# Mutating a minibinder against PTS lactose/cellobiose transporter subunit IIA

The binder covered a mostly helical surface on PTS lactose/cellobiose transporter subunit IIA from Bacillota, where exposed hydrophobic side chains lay among histidines and charged residues. The starting design, an 89-residue minibinder, met this surface with its first two helices.

Target sequence: MNIHENAFSIILHSGNARSKTMQALQSAREQQFSEADNLLEEAEKEINVAHKVQTEMIQSNARGEEINLSILLIHAQDHLMTAMLAIDLAKEILLLHKDKVQK

Starting binder sequence: DDEEEEAEELLDAFLAVIERMLDEVFEEDEDPETREAKLRKEARSALASFREYISDFGDSDEARRLFRRAERAASEFLEKAIKKAREKQ

Modelled complex:
């Protein structure tokens, strides 16, 4: 596997996750809660793809295989972590929107 | 020389990832108009992500030329995917 492929894959899927998360919040503001739930599910699928890449790298290292570290890979991890946090916060924000309507 | 080799590795990584992503969109059970819109959206997303990937740690004239190469490659992939999607219908 190309050493840049891991980093780019993480950045791409993390970016997709953030984009879907923001769309979910937009849908929630418009009270389209089923769509918001679907978009968050899609965002989690994107995170799972990015996280699988990270997991495979950790398992390769545990087997004694060298992994190629780069500043770009480290930067890609920042994108993954921020996307995961955005999803967690968006879930809470979605609950607040649902509570306001369903009183 | 080393810079040219790195640029080819970066472009190869972009092409491998975008091809897998577009193939997954193509396999979704959607109507043709929805599938075409998703293909265009995902290609745009991949280019935006690639621009970010190459610019944060290597912003230069070479990075700009690499992005233009990625743009052309993505456009070609997208056109092929859309043509294939239309032929399935």

All structures and binding effects here came from computation, and only experiments could confirm them. Each trial was compared with the parent sequence, meaning the best design up to that point. Mutations always refer to the binder.

## Trial 1: S49E, Y53V, F67Q

On binder helix 2, Ser49 rested against target Leu12, while Tyr53 hydrogen-bonded to target His4 and packed against it, Ala7, Phe8, Ile11 and Leu72. Phe67, on helix 3, had no steady target contact. With S49E, Y53V and F67Q, computed binding went up, and the variant became the parent sequence.

Glu49 lay against target Ile11 and Leu12 and hydrogen-bonded to His79, Val53 retained Phe8 and Leu72, and Gln67 made no contact. Binder Phe14 gained target Leu12, although hydrogen bonds to target Asn2, His4 and Asn16 disappeared. Glutamate may have suited the site because its stem could cover hydrophobic surface while its tip reached histidine, but no mutation was tested alone.

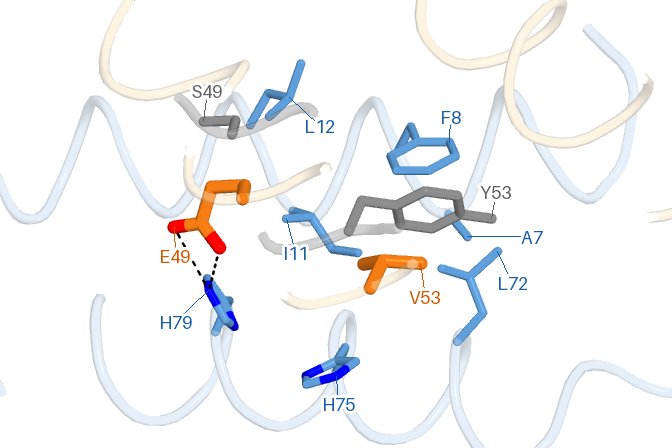
Y53V and S49E near target Phe8, Ile11, Leu12, Leu72 and His79, with old side chains gray, new ones orange and target residues blue. Throughout, dashed lines are the polar contacts of just the one model drawn; a bond that most other predictions lack is treated as absent in the text.

## Trial 2: E6D, A13G

E6D and A13G both fell on helix 1, where Glu6 had no steady contact and Ala13 packed against target His4, Glu5 and Phe8. Computed binding went down sharply, so the parent sequence stayed.

The variant could not be placed confidently on the target. Glycine removed a packing methyl group, and both new residues favor helices less than the old ones, which may have loosened helix 1.

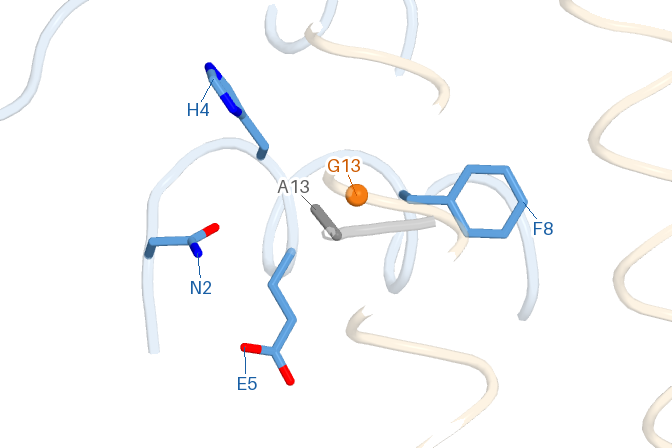
A13G beside target Asn2, His4, Glu5 and Phe8.

## Trial 3: I18V

I18V shortened a helix 1 side chain that had no lasting contact with the target. Computed binding went up, and Val18 was carried forward.

The valine only grazed target Leu12, too little to explain the gain. The smaller side chain might have let the binder's helices settle differently.

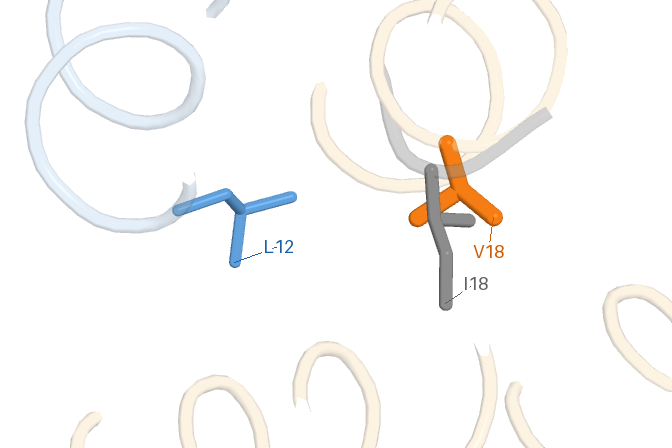
I18V next to target Leu12.

## Trial 4: E30R, A85V

E30R reversed a charge in the loop after helix 1, and A85V enlarged a residue on helix 3. Neither original residue held the target. The pair sent computed binding far down and was discarded.

No reliable complex emerged, and the earlier contacts offered no explanation. Valine's branched side chain might have disturbed helix 3.

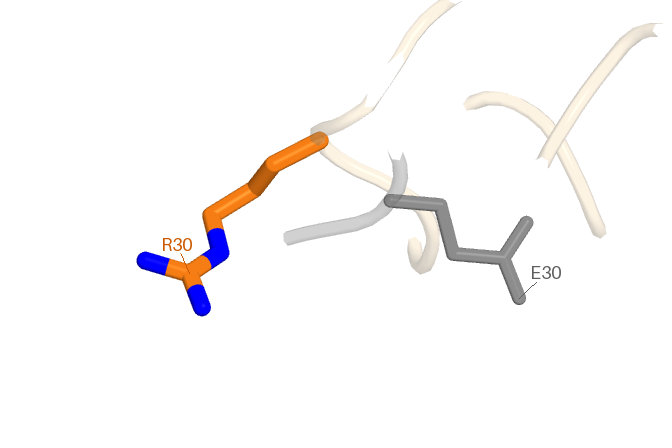
E30R overlaid on the parent sequence's pose, with no target residue near enough to draw.

## Trial 5: K38D, E42S, S45N, F57Y

K38D, E42S and S45N lay along helix 2, and F57Y in the following loop. Binder Glu42 hydrogen-bonded to target Asn16 but sat near the like-charged target Glu46. Binder Ser45 brushed Asn16, while Lys38 and Phe57 had no steady partners. Computed binding went up, and all four entered the parent sequence.

Ser42 kept the Asn16 bond without the negative charge. Asp38 formed a salt bridge with target Lys20, though near target Glu42, and Asn45 hydrogen-bonded to target Ser19. Tyr57 made no contact. Elsewhere, binder Lys41 gained target Gln23 and binder Arg20 left target Met1. Better polar matching along helix 2 was a plausible reason for the combined gain.

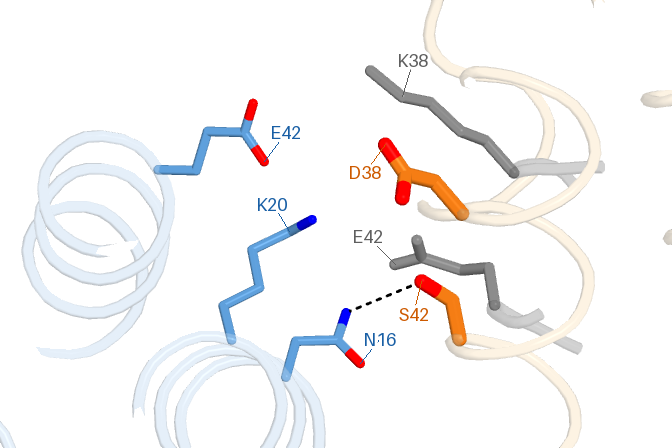
K38D and E42S with target Asn16, Lys20 and Glu42.

## Trial 6: F14Q, E28D, F50Y, Y57F

This trial combined F14Q, E28D, F50Y and Y57F. Binder Phe14 and Phe50 both packed on target Phe8, with Phe14 also reaching Leu12. In the loops, Glu28 paired with target Lys45 near target Glu41, and Tyr57 had no steady contact. Computed binding dropped steeply, and none was kept.

The binder's position became uncertain. Placing an amide and a hydroxyl against a hydrophobic patch probably cost packing, although the loop mutations could have contributed.

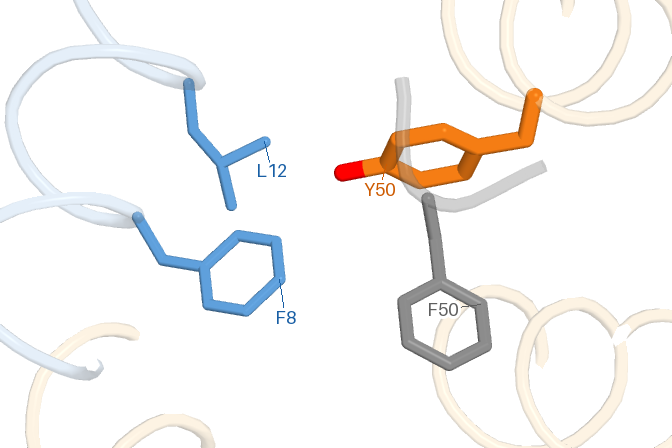
F50Y superimposed on the parent sequence's pose, beside target Phe8 and Leu12.

## Trial 7: F14Y, V17T, S42E, Y57F

F14Y and V17T added hydroxyl groups to helix 1, while S42E and Y57F restored starting residues. Phe14 covered target Phe8 and Leu12, Val17 touched those plus Glu5 and Ser9, Ser42 bonded to target Asn16, and Tyr57 was free of the target. The result was a large fall in computed binding, leaving the parent sequence in place.

Again there was no dependable pose. The restored residues had been compatible with earlier complexes, so suspicion fell on the hydroxyls, which are costly to bury without hydrogen-bond partners.

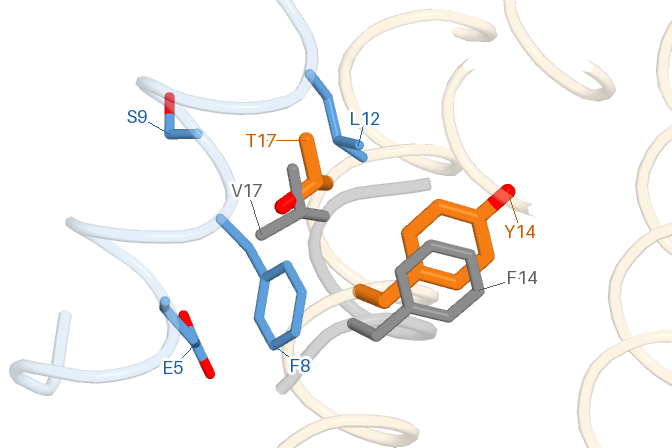
V17T and F14Y laid onto the parent sequence's pose, facing target Glu5, Phe8, Ser9 and Leu12.

## Trial 8: L10N, A13Q

L10N and A13Q introduced amides on helix 1, where Leu10 leaned on target His4 and Ala13 fitted against His4, Glu5 and Phe8. Computed binding went down heavily, and the variant was dropped.

Its docking could not be predicted with confidence. Asparagine may have given up leucine's hydrophobic packing, or glutamine may have been too long for the space alanine occupied.

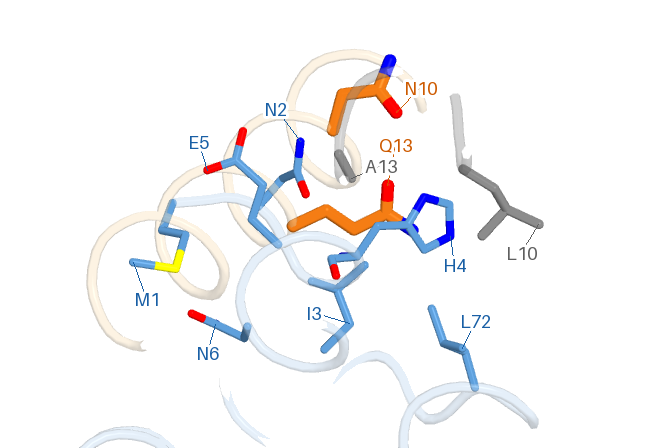
A13Q and L10N overlaid on the parent sequence's pose, near target Asn2, His4, Glu5 and Leu72.

## Trial 9: V17A

V17A trimmed the helix 1 residue that touched target Glu5, Phe8, Ser9 and Leu12. Computed binding held about level, and the parent sequence kept valine.

Ala17 retained only Phe8, while binder Ala16 picked up target Glu5. Hydrogen bonds from binder Glu6 to target His4 and binder Asn45 to target Ser19 were lost. A small nonpolar side chain apparently sufficed here.

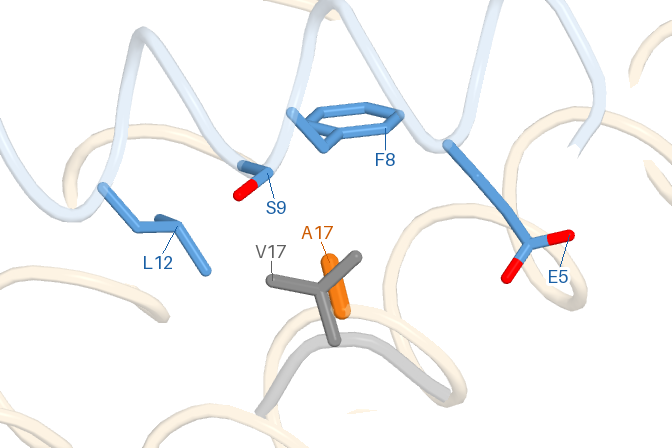
V17A opposite target Glu5, Phe8, Ser9 and Leu12.

## Trial 10: E9F, A13S

E9F replaced a helix 1 glutamate that skimmed target His4, and A13S altered the alanine against His4, Glu5 and Phe8. There was little change in computed binding, so neither was adopted.

Phe9 packed on target Asn2 and His4. Ser13 hydrogen-bonded to Asn2 and kept His4 and Glu5, but not Phe8. Beside the glycine and glutamine variants, this suggested that position 13 wanted a side chain, but a small one, though each had a companion mutation.

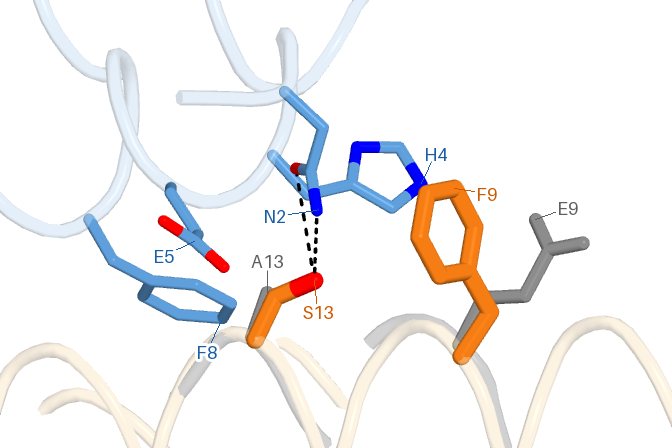
A13S and E9F around target Asn2, His4, Glu5 and Phe8.

## Trial 11: V25K, E30R

V25K and E30R put positive charges late in helix 1 and in the next loop, where neither old residue had steady target contact. Up went computed binding, and this became the parent sequence.

Lys25 formed a salt bridge with target Glu46, and Arg30 with target Glu42. These pairings seemed to outweigh both residues' closeness to target Lys20, binder Asp38's approach to Glu46, and lost contacts with target His4, Leu12 and Gln23. E30R had also appeared in trial 4, so that collapse probably involved A85V or the different parent sequence.

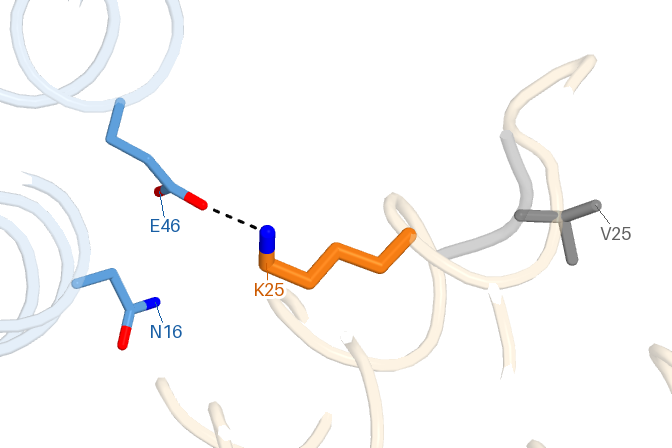
V25K near target Asn16 and Glu46.

## Trial 12: E6F, E87A

E6F on helix 1 and E87A on helix 3 removed glutamates without steady target partners. Computed binding stayed much the same, and the parent sequence stood.

Phe6 just reached target His4, and Ala87 made no contact. Both positions appeared too peripheral to matter much.

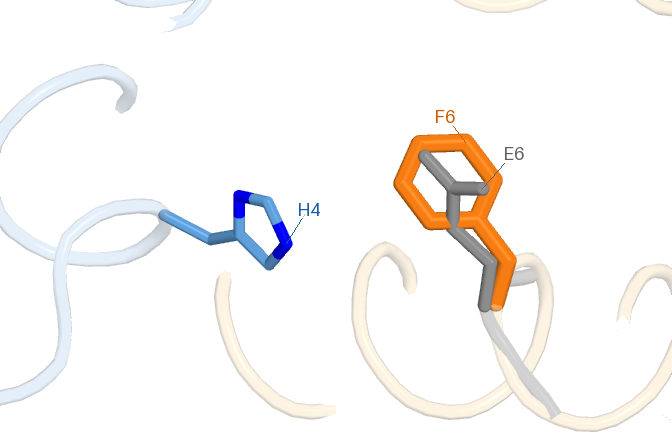
E6F beside target His4.

## Trial 13: V18N, M21Y, F50M

V18N, M21Y and F50M changed three hydrophobic binder residues. Val18 lightly touched target Leu12, Met21 packed on His13, and Phe50 on Phe8. Computed binding went down by a wide margin, and the set was rejected.

Tyr21 nevertheless packed against target Leu12, His13, Asn16 and Glu46, hydrogen-bonding to the last two. Asn18 and Met50 kept their predecessors' contacts. Binder Lys41 and Glu52 gained target Gln23 and His75, respectively, but Phe14 lost target Leu12 and Asn45 lost target Ser19. The added contacts may not have compensated for disturbed hydrophobic packing.

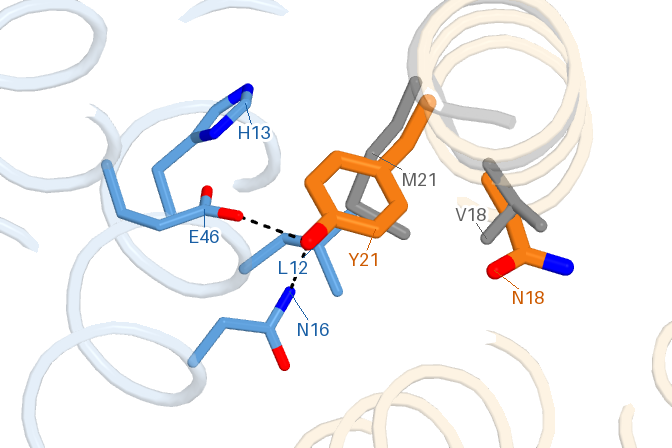
M21Y and V18N with target Leu12, His13, Asn16 and Glu46.

## Trial 14: E6F, V17A

E6F and V17A were now tried together. Glu6 had no steady contact, and Val17 lay on target Glu5, Phe8 and Ser9. Computed binding scarcely moved, so both were set aside.

Phe6 packed on target His4 while binder Leu10 lost it. Ala17 kept Phe8, and binder Ala16 again took up Glu5. Contacts seemed to have been traded without net benefit.

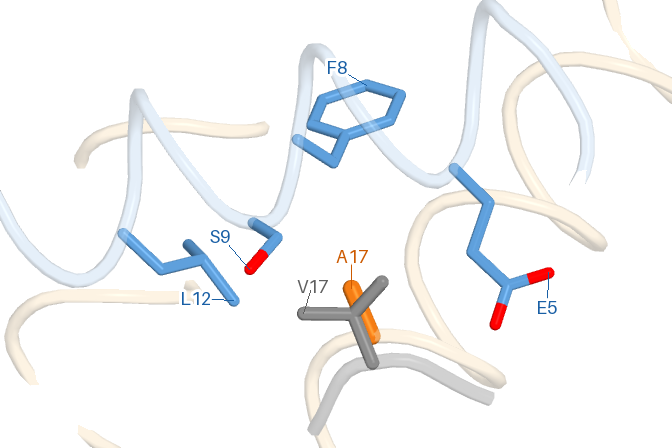
V17A against target Glu5, Phe8, Ser9 and Leu12.

## Trial 15: D56L

D56L replaced an aspartate at the end of helix 2 that had no steady contact in this parent sequence. It left computed binding essentially unchanged and was not retained.

Leu56 packed on target His75, perhaps too near the interface's rim to bury much surface.

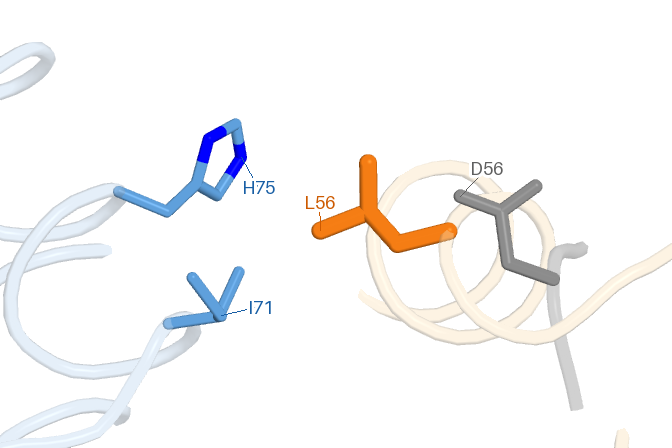
D56L near target Ile71 and His75.

## Trial 16: L10I, M21F, K25I, E52G

L10I, M21F and K25I altered helix 1, and E52G altered helix 2. Leu10 packed on target His4 and Phe8, Met21 on His13, and Lys25 paired with target Glu46 near Lys20. Glu52 grazed target His79. A steep decline in computed binding followed, and the parent sequence remained.

Ile10 preserved its contacts and Phe21 spread across target Leu12, His13 and Asn16, but Ile25 and Gly52 had no steady partners. The missing salt bridge and a glycine within a helix were plausible causes. As in trial 13, an aromatic residue at position 21 touched more of the target in a poorer design.

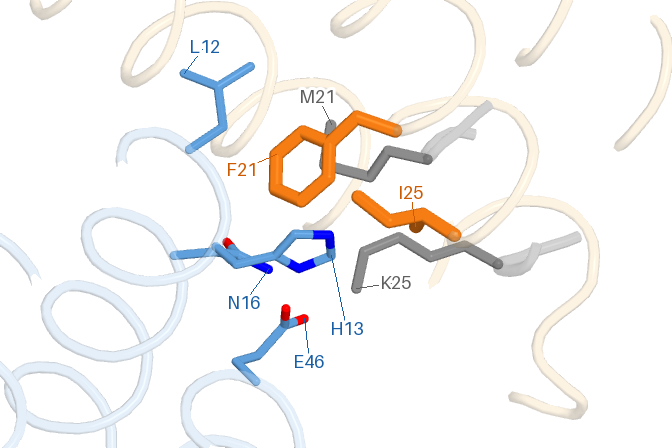
M21F and K25I facing target Leu12, His13, Asn16 and Glu46.

## Trial 17: R20K

R20K exchanged the helix 1 arginine that formed a salt bridge with target Glu5. Computed binding was about unchanged, and arginine stayed.

Binder Lys20 lost the bridge and only brushed target Met1, suggesting that this charge pair contributed little.

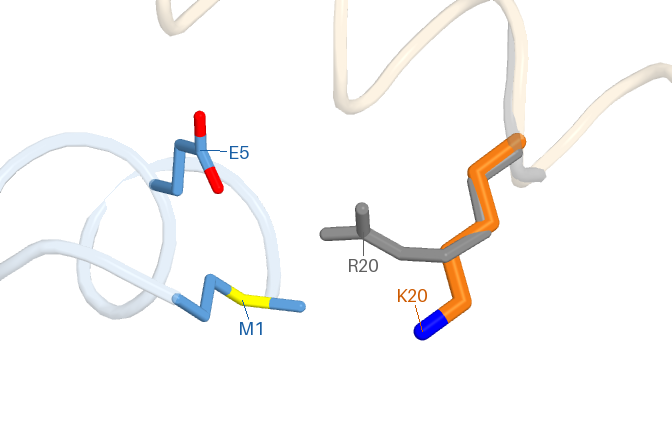
R20K beside target Met1 and Glu5.

## The final design

The best design came from trial 11 and carried the mutations of trials 1, 3, 5 and 11. Its computed binding was far above that of the start, and its interface was predicted with confidence.

Final binder sequence: DDEEEEAEELLDAFLAVVERMLDEKFEEDRDPETREADLRKSARNALAEFREVISDYGDSDEARRLQRRAERAASEFLEKAIKKAREKQ

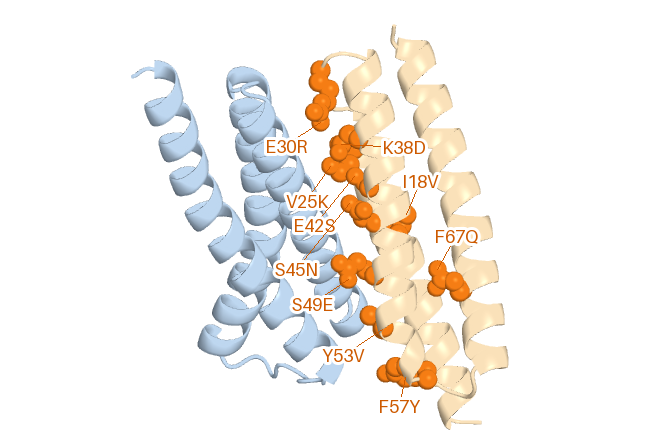
The final complex, with the target pale blue, the binder pale orange and side chains that differ from the start as orange spheres.

## What the target wanted

The predictions favored a hydrophobic center over target Phe8 and Leu12, supplied by binder Leu10, Phe14, Ala46, Phe50 and Val53. Small side chains suited the neighboring sites: alanine or serine at binder position 13, valine or alanine at 17, and valine over isoleucine at 18. Binder Met21 covered target His13.

Around that center, the predictions favored matched polar groups. Binder Glu49 lay across target Ile11 and Leu12 to reach Arg18 and His79, and binder Asn45 bonded to target Ser19. Binder Lys25, Arg30 and Asp38 paired with target Glu46, Glu42 and Lys20, respectively.

Features to avoid, all inferred from combined mutations, were polar groups at binder positions 10, 14 and 50, glycine within the contacting helices, a long side chain at 13, and aromatic rings at 21. Extra hydrophobic contacts at positions 6, 9 and 56 brought no clear gain in predicted binding.